Student: The target is a thioesterase from Actinomycetota, possibly a single domain of it: MNLESVRGAVGMAAMTVRPADTSVAQALNDLPILATPTLLSIFEGACTAALAEHLGTGETSVTTDFAITVHASVGVGGEIRAHATCIDVEGQVCKFNVEVHHVNKLIASGSLDRKMVDRVSFAARIAAESMSKD

The starting minibinder is: MSAEELIEEMDKLALASFEKIERFLQEQGISYEYRGNVIHARHPVLLEVRDSSGQLRVVPGEIRLKLRKAGDRSFISVTLRPDEPVQ

Co-folded model of the target and the binder:
């Protein structure tokens, strides 16, 4: 795989905050605001979209590192839009800058690393490890 | 419309219905087609690239968009490709 073309790739993911997406609904606190773990999932979605046209047959990616700073909260009904931009490639790892906005307000930002893997080989290794009994 | 402006507009329209997105693409003269439940759009743009000497150049190219919805989420893939390789 030639990962040089991935540098500068952009992907986006967007969602509307539903009651089930809130911290209170997930028993994380008493606030009806977007649950913090959901930020990782939408950032991963944006990164996956950025990589979609660069993945070969049988290739996928997994998150290996992330760092996210939360700047603001969003309530139910809020629409959030995430951007991921690949800023560097090291070996099989694509390094992304990620940001998410509600309207023009920055909600969260940070970094997220995606390691490119062969889907079948990765799954086979996991299955083999489960069968090894240590 | 520049690549940057189109990306900004697609960001604003990410959660809009496909009907509204189609109307926008038609209004801007942007070619698109459905492949399954995914909108694939292409449009000529000018791209700012660095050549092998490190100088910024404005070259013709193409922006490609792939718009997909899954559940309550929308996803957009953006590809920017110069018409010819940058030396």
């Amino acid at each position: 795989m030639n990962l040089e073309s991935v540098r500068g790739a952009v992907g986006m993911a967007a969602m509307t905050v539903r009651p089930a997406d809130t911290s209170v609904a997930q028993a994380l606190n008493d606030l009806p605001i977007l649950a913090t773990p959901t930020l990782l999932s939408i950032f991963e979605g944006a990164c996956t979209a950025a990589l979609a046209e660069h993945l070969g047959t049988g290739e996928t990616s997994v998150t290996t590192d992330f760092a996210i700073t939360v700047h603001a909260s969003v309530g139910v009904g809020g629409e959030i839009r995430a951007h991921a931009t690949c800023i560097d490639v090291e070996g099989q790892v694509c390094k992304f800058n990620v940001e998410v906005h509600h309207v023009n307000k920055l909600i969260a930002s940070g970094s997220l690393d995606r390691k490119m893997v062969d889907r079948v080989s990765f799954a086979a290794r996991i299955a083999a490890e489960s069968m090894s009994k240590d | 419309m520049s690549a940057e402006e189109l990306i900004e507009e697609m960001d604003k329209l990410a959660l809009a219905s496909f009907e509204k997105i189609e109307r926008f693409l038609q209004e801007q003269g942007i070619s698109y087609e459905y492949r399954g439940n995914v909108i694939h759009a292409r449009h000529p743009v000018l791209l700012e690239v660095r050549d092998s000497s490190g100088q910024l150049r404005v070259v013709p190219g193409e922006i490609r968009l792939k718009l997909r919805k899954a559940g309550d989420r929308s996803f957009i893939s953006v590809t920017l490709r110069p018409d010819e390789p940058v030396q």

Tutor: All structures and effects on binding here are computed predictions, not laboratory measurements.

Student: The first design combines Asp72Asn, Phe75Tyr and Ile76Phe. The binder's loop residue Asp72 forms a salt bridge with target Arg18. On the adjoining strand, Phe75 rests on target Ala13 and Gly45, and Ile76 on Met12. What happens?

Tutor: Predicted affinity is lower. Asn72 trades the salt bridge for hydrogen bonds to target Thr16 and Asp21, while Tyr75 and Phe76 keep the old partners. Binder Val78 loses its backbone hydrogen bond to target Val10, so the paired strands may loosen, but no single edit can be blamed.

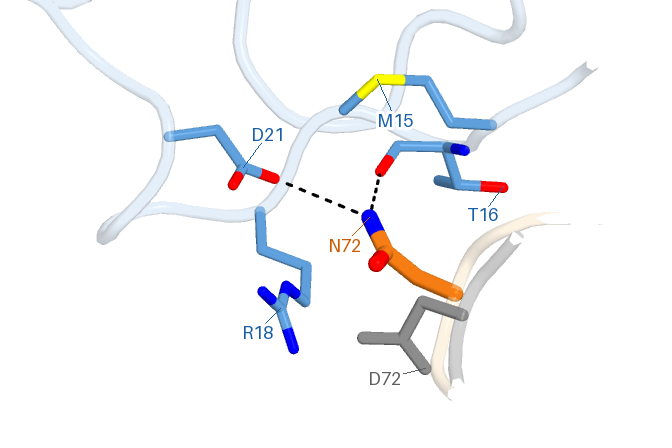
Asp72Asn near target Met15, Thr16, Arg18 and Asp21, with the old side chain gray, the new one orange and target residues blue. Dashes in these pictures mark polar contacts in a single prediction; the text goes by what most predictions agree on, which may be fewer bonds.

Student: What about Asp72Ile alone, at that salt bridge to target Arg18?

Tutor: It is less likely to bind than the start, by the model. Ile72 still lies against Arg18, but probably offers nothing to replace the charge pairing.

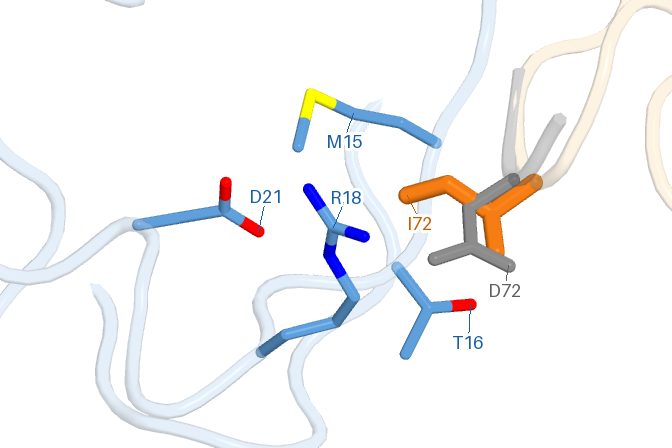
Asp72Ile with target Met15, Thr16, Arg18 and Asp21.

Student: Next come Leu15Asn, Arg73Phe and Ser77Leu. Binder Leu15 sits in a loop against target Ala14, Met15 and Glu79. Arg73 touches target Met15 and hydrogen-bonds to Ser41, and Ser77 bonds to the backbone of target Ala49.

Tutor: That brings a large predicted loss, and the binder cannot be placed reliably. A greasy contact turns polar while hydrogen-bonding side chains turn greasy, and any of these changes could be responsible.

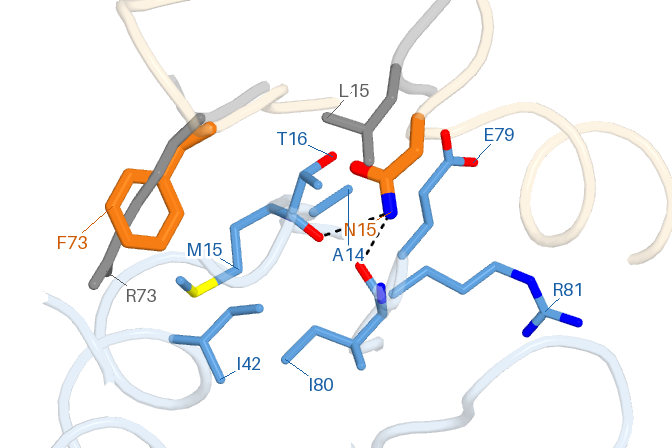
Arg73Phe and Leu15Asn with target Ala14, Met15, Thr16, Ile42, Glu79, Ile80 and Arg81.

Student: And Lys12Arg, Arg42Lys and Asp72Gly? Binder Lys12, in the first helix, and Arg42, in the second strand, make no lasting target contact. Asp72 pairs with target Arg18.

Tutor: This is a predicted gain and becomes the best design so far. Arg12 and Lys42 still have no steady partner, and Gly72 only grazes target Ala14 and Met15. Binder Asp11 now packs on target Met12. Giving up the salt bridge is evidently affordable, though this design cannot show which edit helps.

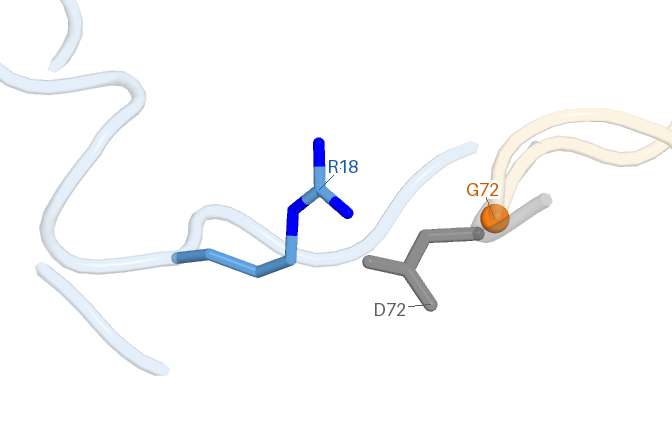
Asp72Gly with target Arg18.

Student: Suppose Gly72Asp follows, where glycine hardly meets the target.

Tutor: Predicted affinity falls, so Gly72 stays. The salt bridge to target Arg18 returns, but binder Asp11 loses its packing on Met12. This isolates glycine as helpful. It can adopt backbone angles that strain aspartate or isoleucine, which may matter more in this loop than an exposed salt bridge.

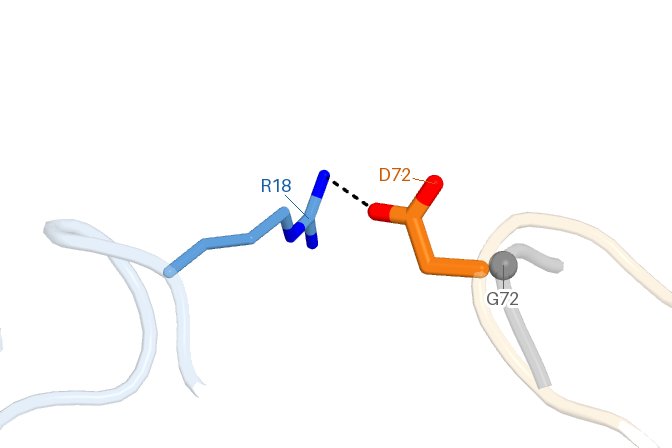
Gly72Asp with target Arg18.

Student: What does Phe75Leu do, where the binder's ring covers target Ala13 and Gly45?

Tutor: It gives a predicted loss. Leu75 touches the same residues, and binder Arg73 even adds contacts with target Ser41 and Ile42. Alanine and glycine leave a shallow surface, which a broad ring probably covers better.

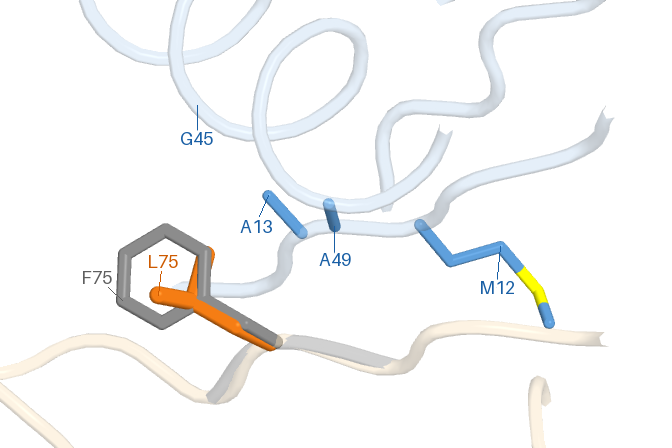
Phe75Leu with target Met12, Ala13, Gly45 and Ala49.

Student: How about His40Arg? Binder His40, on the second strand, has no steady contact with the target.

Tutor: The design is more likely to bind, by the model, and is now the best design so far. Arg40 forms a salt bridge with target Glu53, probably because it is longer and more reliably charged than histidine. Elsewhere, binder Arg12 gains a backbone hydrogen bond with target Arg81, while Asp11 loses packing on Arg81 and His83.

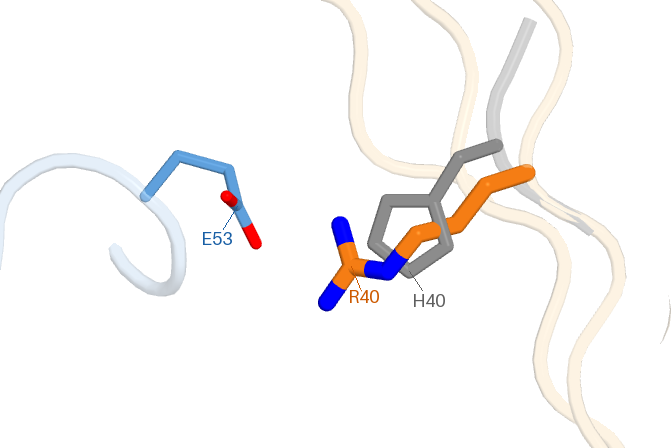
His40Arg with target Glu53.

Student: Binder Lys66, on the third strand, also forms a salt bridge with target Glu53. What about Lys66Tyr?

Tutor: Predicted affinity is lower. Tyr66 is neutral and only brushes Glu53, which suggests that the lysine's charge still matters with Arg40 present.

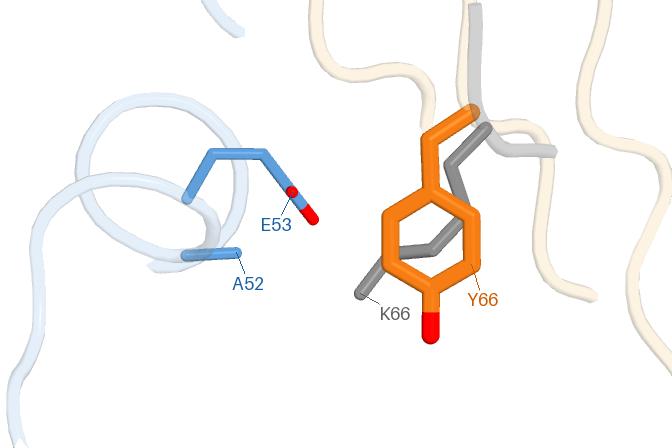
Lys66Tyr with target Ala52 and Glu53.

Student: And Leu15Ala, where the binder's leucine lies on target Ala14, Met15 and Glu79?

Tutor: Predicted affinity is about the same, and Leu15 is kept. Ala15 retains only Glu79, and binder Arg12 loses its bond to target Arg81. New contacts may compensate: binder Met10 meets target Met12, Asp11 forms a salt bridge with Arg81, and Arg73 reaches Ile42.

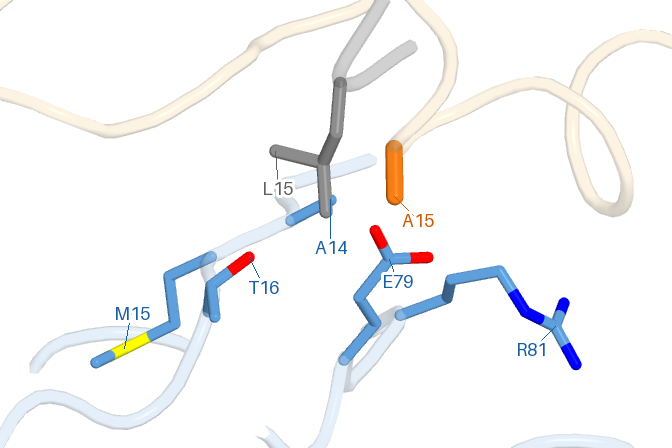
Leu15Ala with target Ala14, Met15, Thr16, Glu79 and Arg81.

Student: What of Thr79Asn? Binder Thr79, on the fourth strand, makes only glancing contact with target Glu53.

Tutor: The model sees no real change, so threonine stays. Asn79 skims target Glu53 and His54, and neither small polar residue seems to contribute much.

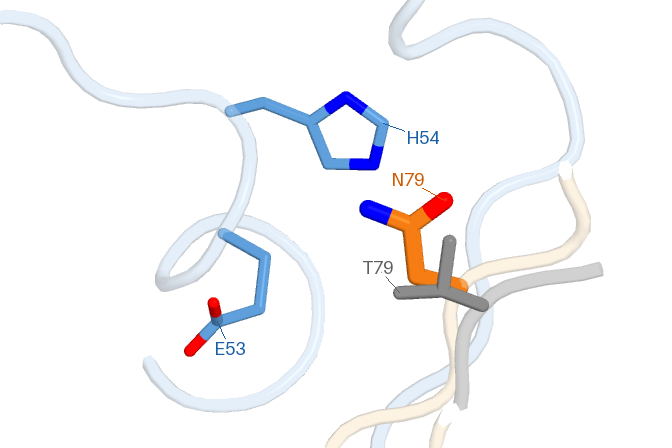
Thr79Asn with target Glu53 and His54.

Student: Binder Ile76 packs on target Met12 and pairs with its backbone. How does Ile76Trp fare?

Tutor: It is less likely to bind, by the model. Trp76 keeps those contacts, but binder Asp11 loses its packing on Met12. The bulky ring may crowd that spot.

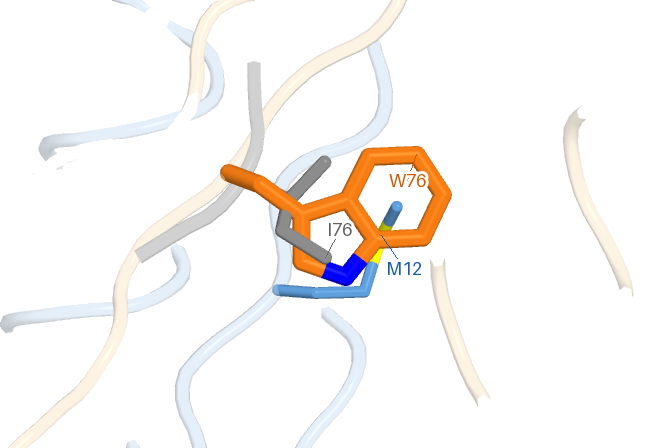
Ile76Trp with target Met12.

Student: And Leu15Val, again at the contact with target Ala14, Met15 and Glu79?

Tutor: That is a predicted loss, although Val15 touches the same residues. Binder Asp11 and Arg12 lose their backbone hydrogen bonds with target Arg81, while Asp11 gains a salt bridge to it. Since alanine is tolerated, smaller size is an unlikely cause. Valine's branching next to the backbone may fit this loop poorly.

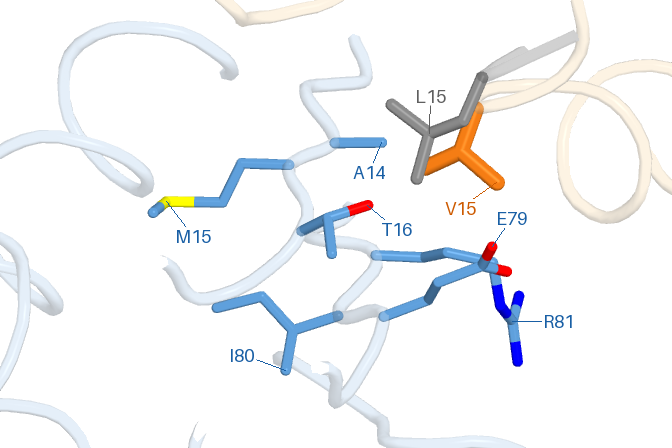
Leu15Val with target Ala14, Met15, Thr16, Glu79, Ile80 and Arg81.

Student: What about Ile76Arg, where isoleucine packs and pairs with target Met12?

Tutor: Predicted affinity is higher, making this the best design so far. Arg76 keeps the backbone bond and the packing. Binder Arg73 now rests on target Ile42, and Thr79 on Glu53. A slender, flexible chain may lie along Met12 without a ring's crowding, leaving its charge in water, though the contacts alone don't establish that.

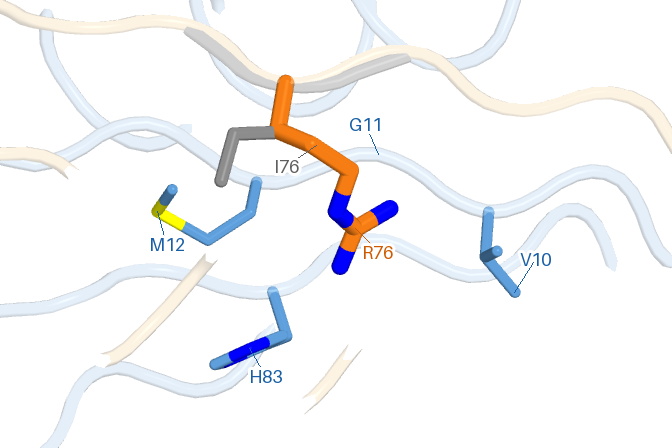
Ile76Arg with target Val10, Gly11, Met12 and His83.

Student: Now take Leu15His, Phe75Tyr and Thr79Lys. Binder Leu15 touches target Ala14, Met15 and Glu79, Phe75 covers Ala13 and Gly45, and Thr79 rests on Glu53.

Tutor: Together they give a predicted loss. His15 adds hydrogen bonds to the backbone of target Met15 and Ile80, Tyr75 keeps the ring's contacts, and Lys79 bonds to the backbone of Glu53. However, binder Asp11 and Arg12 lose their backbone bonds with target Arg81, and Asp11 shifts from Met12 to a salt bridge with Arg81. That rearrangement may outweigh the new bonds, but it cannot be pinned on one edit.

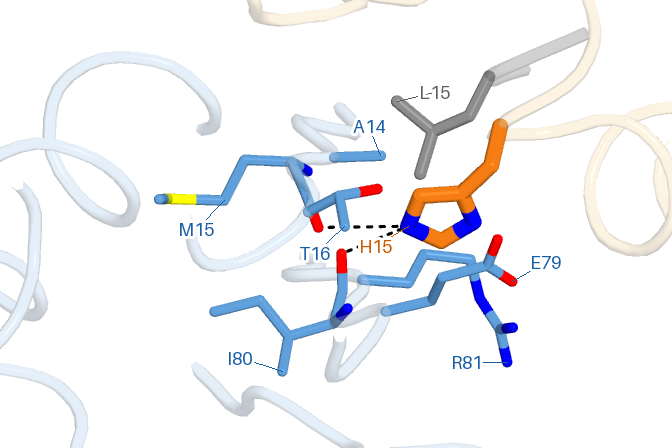
Leu15His with target Ala14, Met15, Thr16, Glu79, Ile80 and Arg81.

Student: What happens with Asp11Met? This residue in the binder's first helix packs on target Met12, makes a backbone hydrogen bond with Arg81 and also bonds to His83.

Tutor: Predicted affinity drops sharply, and no dependable bound structure emerges. A short, acidic side chain probably anchors the helix beside Arg81 and His83 in a way that the longer, nonpolar methionine cannot.

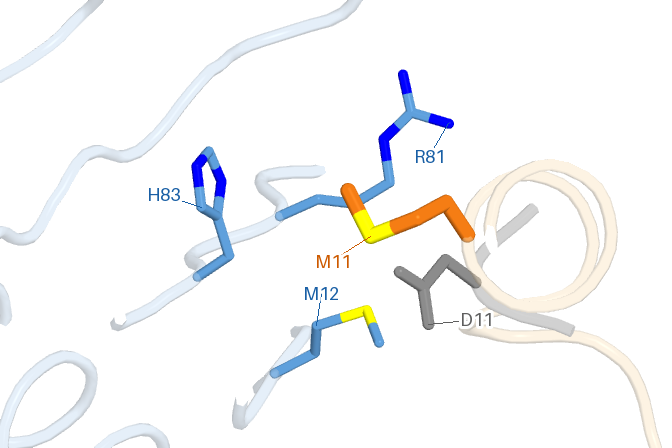
Asp11Met with target Met12, Arg81 and His83.

Student: And Ala14Val? Binder Ala14, in the same helix, lightly touches target Met12 and Ala14.

Tutor: By the model, it is less likely to bind. Val14 packs on target Met12, but binder Thr79 loses its packing on Glu53. The added bulk may nudge the binder out of place, and valine also suits helices less well than alanine.

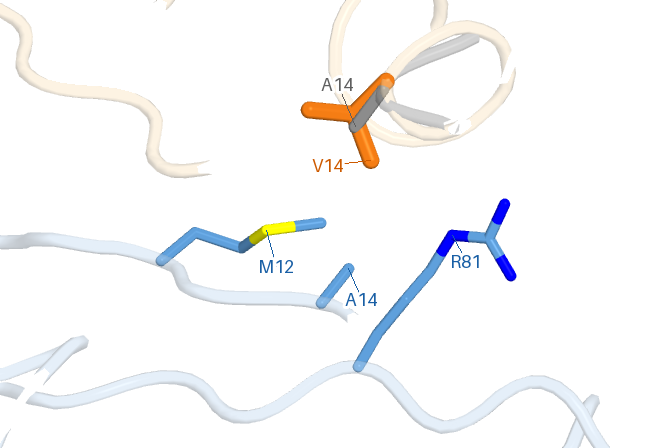
Ala14Val with target Met12, Ala14 and Arg81.

Student: Consider Arg12Met, Leu15Tyr and Arg40Gln. Binder Arg12 has a backbone bond with target Arg81, Leu15 lies on Ala14, Met15 and Glu79, and Arg40 pairs with Glu53.

Tutor: The predicted loss is large, and the binder's position is too uncertain to read contacts from. Removing the charge facing Glu53 or crowding the loop with tyrosine could contribute, but the edits cannot be separated.

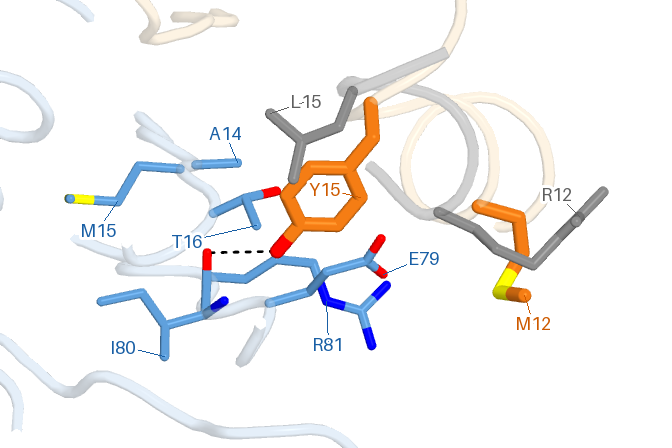
Leu15Tyr and Arg12Met with target Ala14, Met15, Thr16, Glu79, Ile80 and Arg81.

Student: What about Arg40Met, Ser74Lys and Arg76Leu? Binder Arg40 has its salt bridge to target Glu53, Ser74 pairs with the backbone of Ala14, and Arg76 pairs and packs with Met12.

Tutor: This is far less likely to bind, by the model. Lys74 and Leu76 preserve the strand pairing, but Met40 has no steady partner. The binder also loses the contacts of Arg12 with target Arg81, Arg73 with Ile42, and Thr79 with Glu53. Both arginines were helpful edits, so removing them plausibly costs something, while the share of Lys74 is unknown.

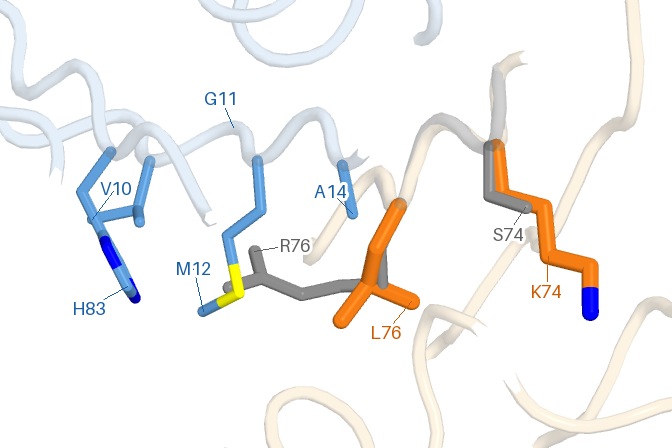
Arg76Leu and Ser74Lys with target Val10, Gly11, Met12, Ala14 and His83.

Student: And Arg12Gln, at the binder's backbone hydrogen bond with target Arg81?

Tutor: Predicted affinity is essentially unchanged, and Arg12 stays. Gln12 makes the same bond, probably because a backbone contact depends little on the side chain.

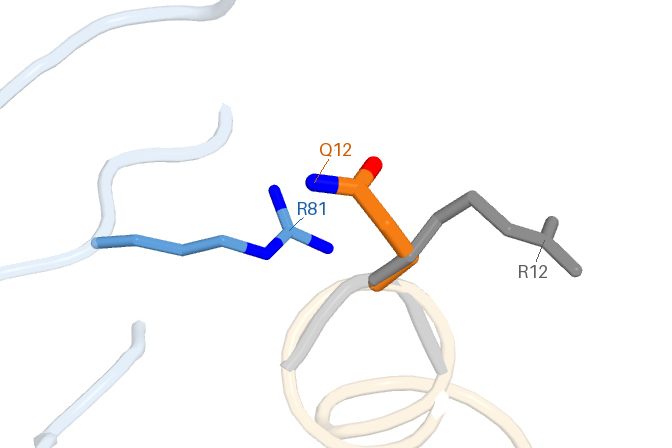
Arg12Gln with target Arg81.

Student: Which design is best overall?

Tutor: The one carrying Lys12Arg, His40Arg, Arg42Lys, Asp72Gly and Ile76Arg. It is far more likely to bind than the start, by the model, and its interface is predicted with confidence. Its sequence is: MSAEELIEEMDRLALASFEKIERFLQEQGISYEYRGNVIRAKHPVLLEVRDSSGQLRVVPGEIRLKLRKAGGRSFRSVTLRPDEPVQ

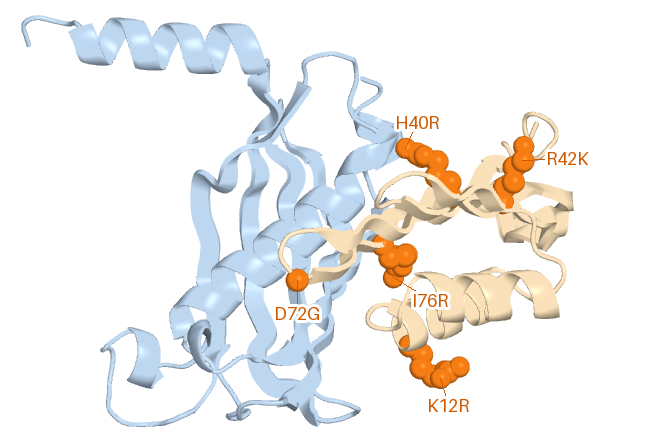
The whole final complex, with the target pale blue, the binder pale orange and side chains that differ from the start as orange spheres.

Student: So what does this target want from a binder?

Tutor: The predictions favor a strand paired with the backbone of target Met12 and Ala14, through binder positions 76 and 74. Along it, they favor phenylalanine at 75 over target Ala13 and Gly45, and a long, flexible arginine at 76, with glycine at 72 in the preceding loop. Binder Arg73 and Ser77 add hydrogen bonds to target Ser41 and Ala49, though neither is tested alone.

They also favor positive charges at binder 40 and 66 facing target Glu53, aspartate at 11 beside target Arg81 and His83, and a small alanine at 14. There is some latitude: leucine or alanine at 15, arginine or glutamine at 12, and threonine or asparagine at 79.

The predictions disfavor methionine at 11, valine at 14 or 15, leucine at 75, tryptophan at 76, and removing positive charge near target Glu53. They also give no reason to chase the salt bridge to target Arg18, since the model prefers the glycine loop without it.